The target is a bacterial acyl-CoA dehydrogenase/oxidase C-terminal domain-containing protein.

Target sequence: MINHATTEVFIDDLRISQDQRIGKEGKGFRYILDGMNAERILIGAECIGDARWFIQKATDYAKNREVFNRPIGQNQGIQFPIARAYAQSEAADLMVRKAGELFDSGEPCGKEANMAKLLAADASWEAADVCMQTHGGFGFAEEYDIERKFRETRLYRIAPVSTNLILSYLAEHVLGLPRSF

Starting minibinder: MLERLRELAEEAKEEAKKNGPSDEVMEILAEAAKVVRELAEDYEDDELVKKAVRIFRSQFRHSPEYEDYPELFVDDAIEILEILAEVVEEASR

Here is the predicted structure of the unmutated complex.
Amino acid sequence: MINHATTEVFIDDLRISQDQRIGKEGKGFRYILDGMNAERILIGAECIGDARWFIQKATDYAKNREVFNRPIGQNQGIQFPIARAYAQSEAADLMVRKAGELFDSGEPCGKEANMAKLLAADASWEAADVCMQTHGGFGFAEEYDIERKFRETRLYRIAPVSTNLILSYLAEHVLGLPRSF
Amino acid sequence: MLERLRELAEEAKEEAKKNGPSDEVMEILAEAAKVVRELAEDYEDDELVKKAVRIFRSQFRHSPEYEDYPELFVDDAIEILEILAEVVEEASR
Repeated sequence: MINHATTEVFIDDLRISQDQRIGKEGKGFRYILDGMNAERILIGAECIGDARWFIQKATDYAKNREVFNRPIGQNQGIQFPIARAYAQSEAADLMVRKAGELFDSGEPCGKEANMAKLLAADASWEAADVCMQTHGGFGFAEEYDIERKFRETRLYRIAPVSTNLILSYLAEHVLGLPRSF
Repeated sequence: MLERLRELAEEAKEEAKKNGPSDEVMEILAEAAKVVRELAEDYEDDELVKKAVRIFRSQFRHSPEYEDYPELFVDDAIEILEILAEVVEEASR
């Protein structure tokens, strides 16, 4: 059973969104679109921060965790995934920086903002996975903080636009592929 | 409240799987929004809970982008609720 007050709030939120779209074509509507691009770039930058955080945690653990008196970071099965996540994260950071430069200069940046968010979120998620694999199944001292950061980077794969929505935009509006169902 | 949130996320998921992005799914998500508001008050000092709440509410501000992809809107909203439930559980321990 839906609470009447909650239904009214939901309907009012919808009406505000429609008014912003319909009644403000022109400079106001362009401002709204600029805000969406800024949010994509900002979340992309947040993802890069998360990725670097995960890589730092994985690196520190691998340097200090010893098995048979040797740091596990000597194992190429551990160090190579960390190095790859690093390279991917730094490549995504370049796209985030490019999108930010275009936005700050007032140039059109929708394509770059979307690609920056897509790539940064993917890099952060891979860094998170590598961080967890490096720590293994042990109860480690930083487990709570790492799990909380995992939740954060998972949210960033959805917000402000999800991976699949970005891919649809790139395919249809940038590349001109036919709209899917 | 945490158990209620999980129940609503599962109900929305099952309804969406069965009937797609129906009016019933939207009613379930509206009920979930009431629970989310109450959880936000209980965890106002937890930055990650607050972030998840803000992200959930922003879905409705981004509705024009989802206009052609209502299934993605529903899927994304449900996943945010599932993450929020996990974050609240961790904060409550």

All structures and binding outcomes here are computed predictions, not measurements.

We begin with Leu48Tyr, in the binder's third helix, and predicted binding is diminished. Leu48 rests against the target's Arg148 and Glu152, whereas tyrosine keeps only Arg148. The binder shifts, and its Lys51 loses a hydrogen bond to target Tyr156. The ring probably fits this spot less well than leucine, so the starting design remains our best so far, the incumbent.

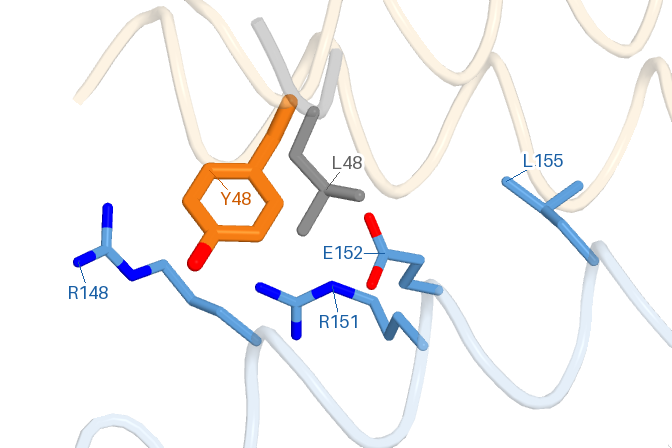
Leu48Tyr, with the old side chain gray, the new one orange, and target Arg148, Arg151, Glu152 and Leu155 blue. In every panel, a dashed line is a polar contact in that particular model; the text follows the consensus of the predictions, so the two can differ.

After Glu86Trp, in the fifth helix, the binder is predicted to hold on far more loosely than the incumbent does. Glutamate forms salt bridges with target Arg151 and Arg154, which a bulky, neutral tryptophan cannot make. That is a likely cause, though this candidate has no reliable bound structure to inspect.

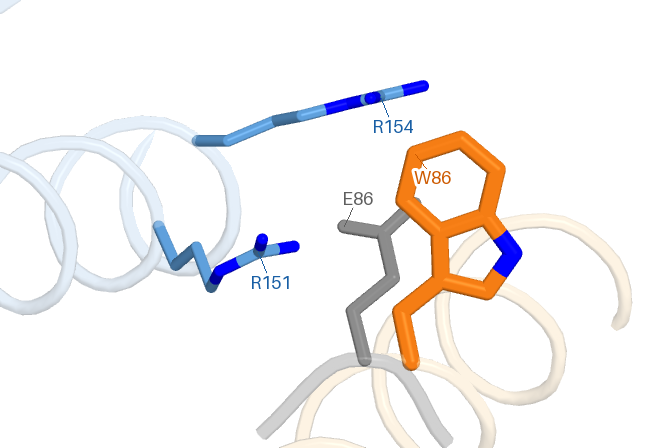
Glu86Trp beside target Arg151 and Arg154.

Between the incumbent and the Leu48Lys candidate, the better predicted binder is the incumbent, by far. Where the candidate sits is uncertain. Lysine might have paired with target Glu152, but it also brings a positive charge toward target Arg148 and may sacrifice leucine's snug fit against both.

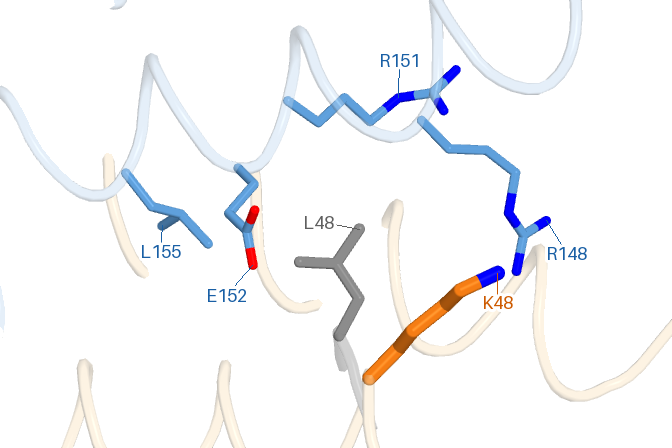
Leu48Lys near target Arg148, Arg151, Glu152 and Leu155.

With Val49Phe and Tyr69Phe together, computed binding is worse than the incumbent's. In the third helix, Val49 only grazes target Arg148, and phenylalanine finds no lasting partner. Tyr69, in a binder loop, lies against target Leu165 and Ser168 and hydrogen-bonds to Glu172. Without its hydroxyl, the ring keeps the first two and loses Glu172, and the binder moves. That bond may matter, but we cannot separate the two replacements.

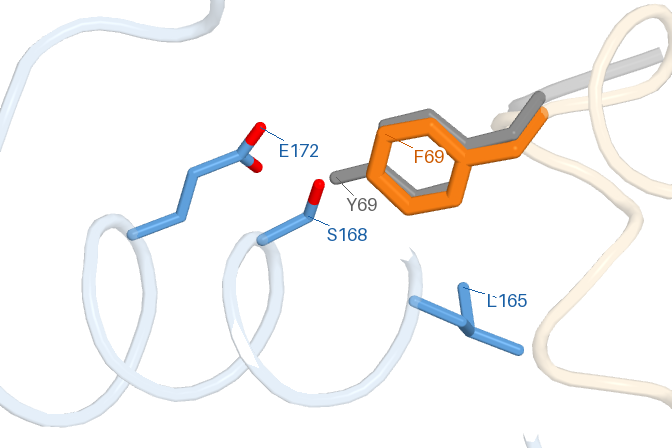
Tyr69Phe with target Leu165, Ser168 and Glu172.

Here we examine Glu86Lys with Glu90Lys, and expected binding is greatly diminished. These fifth-helix glutamates between them form salt bridges to target Arg148, Arg151 and Arg154. No dependable placement emerges for the candidate, but two lysines facing a cluster of arginines would plausibly turn attraction into repulsion.

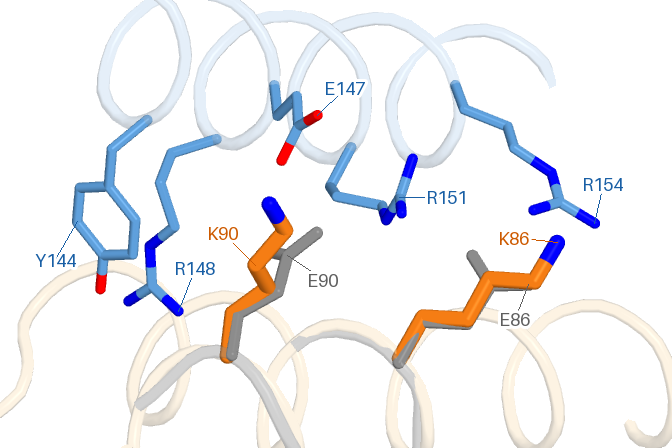
Glu86Lys and Glu90Lys, laid onto the earlier design's pose, with target Tyr144, Glu147, Arg148, Arg151 and Arg154.

After Arg54Tyr and Glu90Met, the modelled binder grips the target more tightly than the incumbent does. Arg54, in the third helix, has no stable partner, while tyrosine reaches target Ile11. Glu90 pairs with target Arg148 and Arg151, but also sits near the negative Glu147. Methionine lies along all three and target Tyr144, with a backbone hydrogen bond to that tyrosine, although binder Val87 loses its own to Arg148. Added packing and relief of repulsion could both contribute. We carry both replacements forward in the new incumbent.

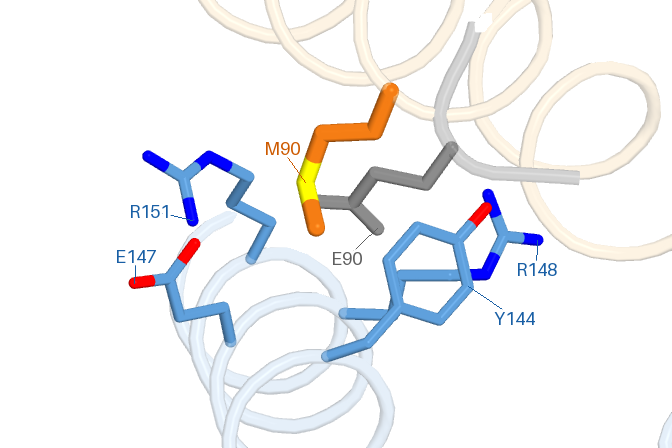
Glu90Met among target Tyr144, Glu147, Arg148 and Arg151.

Now compare that incumbent with a candidate bearing Leu48His and Tyr66Arg: the incumbent is much the better predicted binder. Leu48 touches target Arg148 and Glu152, and Tyr66, in the fourth helix, leans on target Leu165. More polar side chains may spoil either patch, but the candidate's position is too uncertain to tell us which.

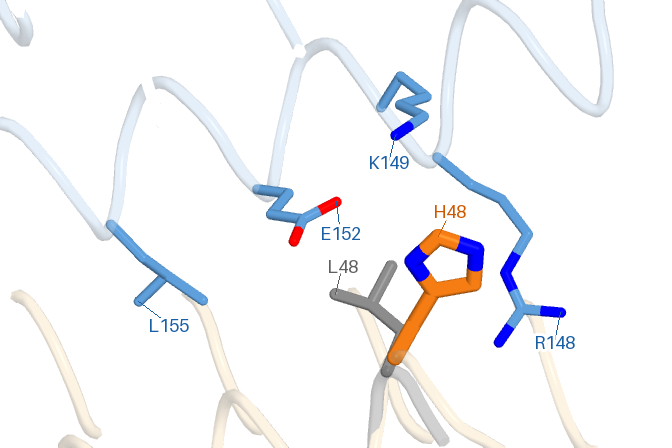
Leu48His near target Arg148, Lys149, Glu152 and Leu155.

Predicted binding after Tyr54Asn and Ile83Lys is worse than the incumbent's. The short asparagine loses target Ile11. In the fifth helix, Ile83 nestles against target Arg154 and Leu155, while lysine keeps only the like-charged arginine. The binder settles differently, and new contacts, including a salt bridge from its Arg93 to target Glu147, apparently fail to compensate. Either replacement could be responsible.

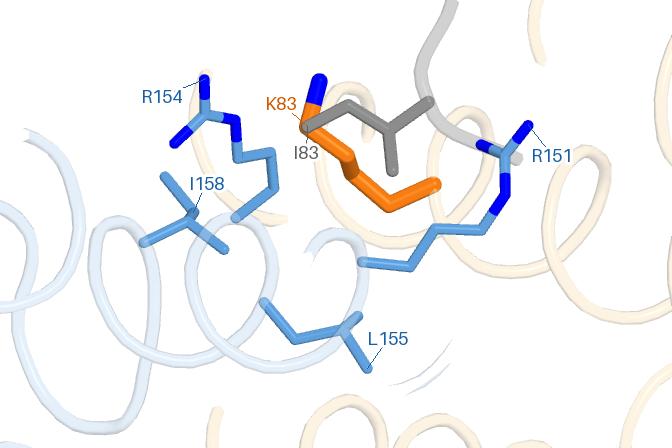
Ile83Lys with target Arg151, Arg154, Leu155 and Ile158.

Next we examine Ile80Val, also in the fifth helix, and computed binding is essentially unaffected. Both branched, hydrophobic side chains touch target Ile158, so isoleucine's extra carbon seems to add little here. The incumbent stays, with Ile80.

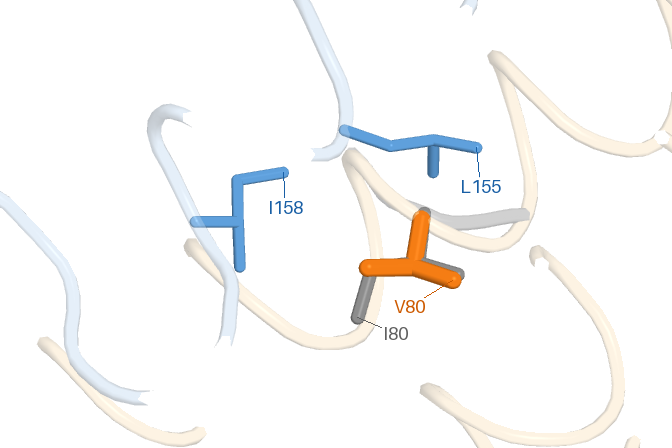
Ile80Val beside target Leu155 and Ile158.

After Asp46Glu and Glu65Asn, the binder's expected hold is far looser than the incumbent's. Asp46, in a binder loop, forms a salt bridge with target Arg148, but the longer glutamate merely brushes target Tyr144. Glu65, in the fourth helix, pairs with target Arg40 and touches Leu165, while asparagine meets target Leu33 instead. The binder shifts, and the loss of both salt bridges is a reasonable explanation, though their shares are unknown. Notice that keeping a charge does not guarantee keeping its partner.

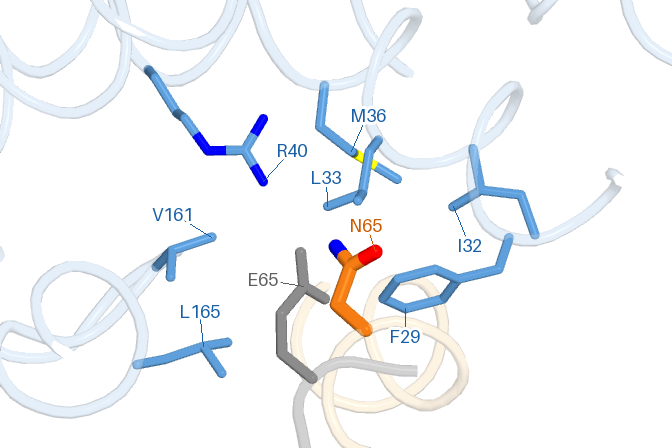
Glu65Asn with nearby target residues, including Leu33, Met36, Arg40 and Leu165.

Of the incumbent and the Glu86Gln candidate, the better binder is predicted to be the incumbent. Glutamine has nearly glutamate's shape and still reaches target Arg151 and Arg154, but through hydrogen bonds in place of salt bridges. The binder moves, and its Met90 loses Arg151. This close comparison suggests that the charge itself matters.

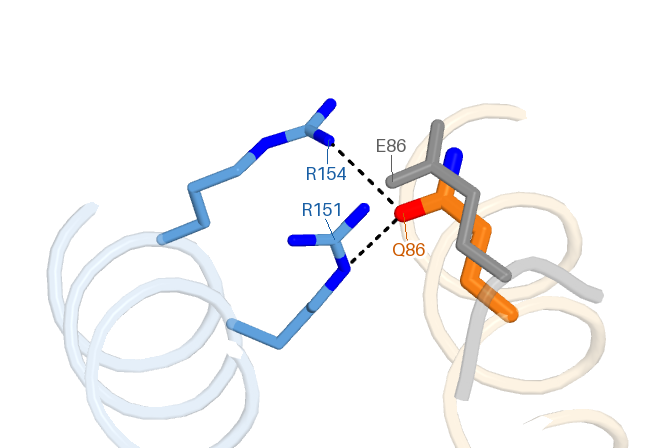
Glu86Gln facing target Arg151 and Arg154.

With Glu86Asn, modelled binding is far worse than the incumbent's. Both salt bridges disappear, the binder shifts, and asparagine simply rests against target Arg151. It is neutral like glutamine but shorter, and lacks glutamine's hydrogen bonds, so we can infer that this position needs reach as well as charge.

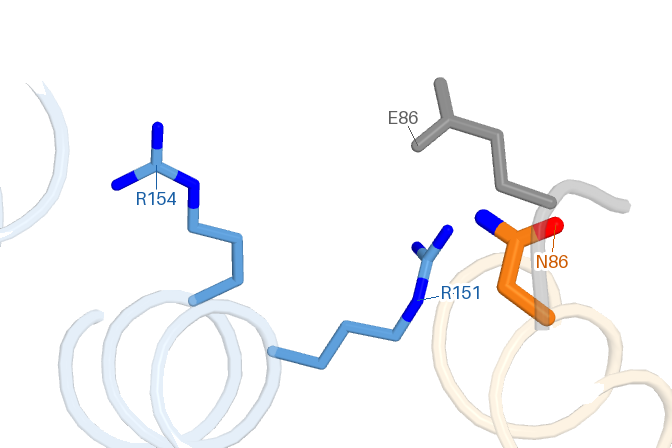
Glu86Asn facing target Arg151 and Arg154.

We turn to Ile83Tyr, which diminishes predicted binding. Tyrosine keeps isoleucine's contacts with target Arg154 and Leu155, and adds packing and a hydrogen bond to the backbone at Arg151. However, the binder is repositioned, gaining some contacts while its Asp76 leaves target Ile158 and its Met90 loses the bond to target Tyr144. The local contacts don't explain the decline; perhaps making room for the ring disturbs the wider fit.

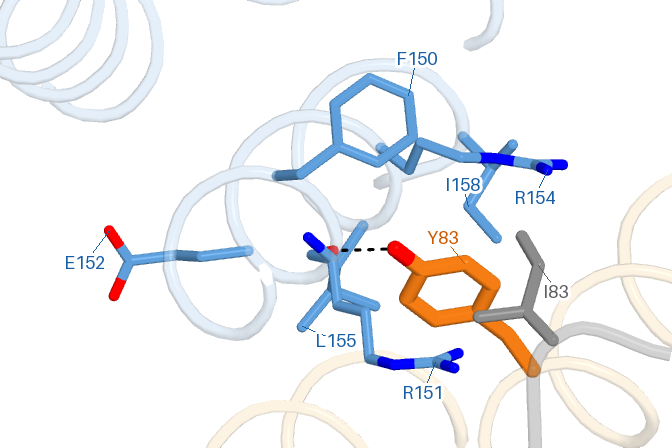
Ile83Tyr amid target residues including Arg151, Arg154, Leu155 and Ile158.

After Lys51Phe and Glu79Ala, the binder is expected to hold on much more weakly than the incumbent does. Lys51, in the third helix, makes a salt bridge to target Glu152 and a hydrogen bond to Tyr156. Phenylalanine lies against target Leu155 and Tyr156 but can make neither bond. In the fifth helix, alanine retains little of Glu79's contact with target Ile158. The cost could come from either position, or both.

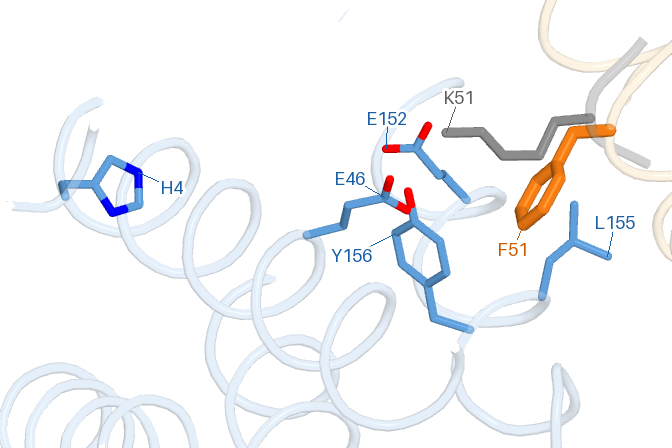
Lys51Phe with target Glu46, Glu152, Leu155 and Tyr156.

Between the incumbent and the Ile55Phe candidate, the better predicted binder is the candidate. Ile55, in the third helix, touches target Leu155 and Ala159. Phenylalanine keeps both and extends to target Ile43 and Pro160, apparently filling a hydrophobic patch more completely. Elsewhere, binder Lys51 gains a salt bridge to target Glu46, binder Tyr54 a hydrogen bond to target Glu39, and binder Ile80 a contact with target Leu155. We keep this replacement.

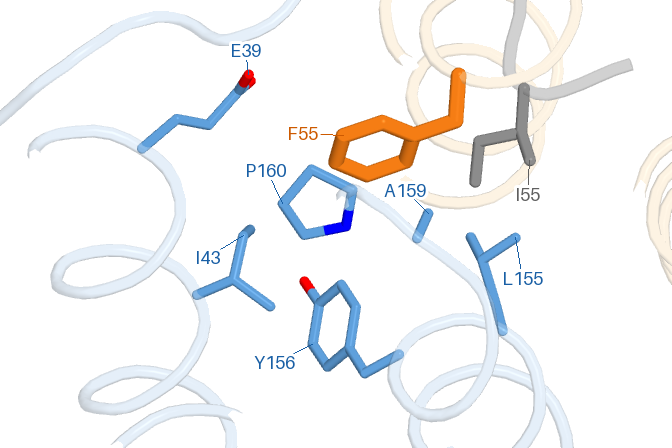
Ile55Phe among target residues including Ile43, Leu155, Ala159 and Pro160.

Our best design overall therefore carries Arg54Tyr, Ile55Phe and Glu90Met. It is predicted to bind far better than the starting design, and its interface is modelled with confidence.

Final sequence: MLERLRELAEEAKEEAKKNGPSDEVMEILAEAAKVVRELAEDYEDDELVKKAVYFFRSQFRHSPEYEDYPELFVDDAIEILEILAEVVEMASR

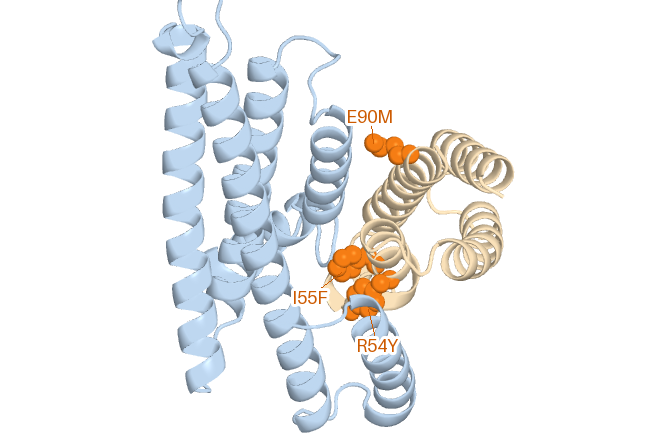
The whole final complex, with the target pale blue, the binder pale orange, and side chains that differ from the start as orange spheres.

So what does this target want from a binder? The predictions favor hydrophobic packing around target Leu155 and Ile158, supplied by the binder's Phe55, Ile83 and Ile80, with valine about as good at 80 where it was tried. They also favor leucine at binder position 48, and Tyr54 with Met90, whose benefit we know only as a pair.

Around that packing, they favor matched charges, most clearly a negative side chain with glutamate's reach at binder position 86, facing target Arg151 and Arg154. Paired replacements suggest, less directly, keeping the binder's salt bridges from Asp46, Lys51 and Glu65, the contacts of Tyr66 and Glu79, and the hydroxyl of Tyr69. And they argue against lysines facing the target's arginines, against neutralizing binder position 86, and against tyrosine at 48 or 83. A larger ring seems to pay where hydrophobic surface lies open and the surrounding polar contacts survive.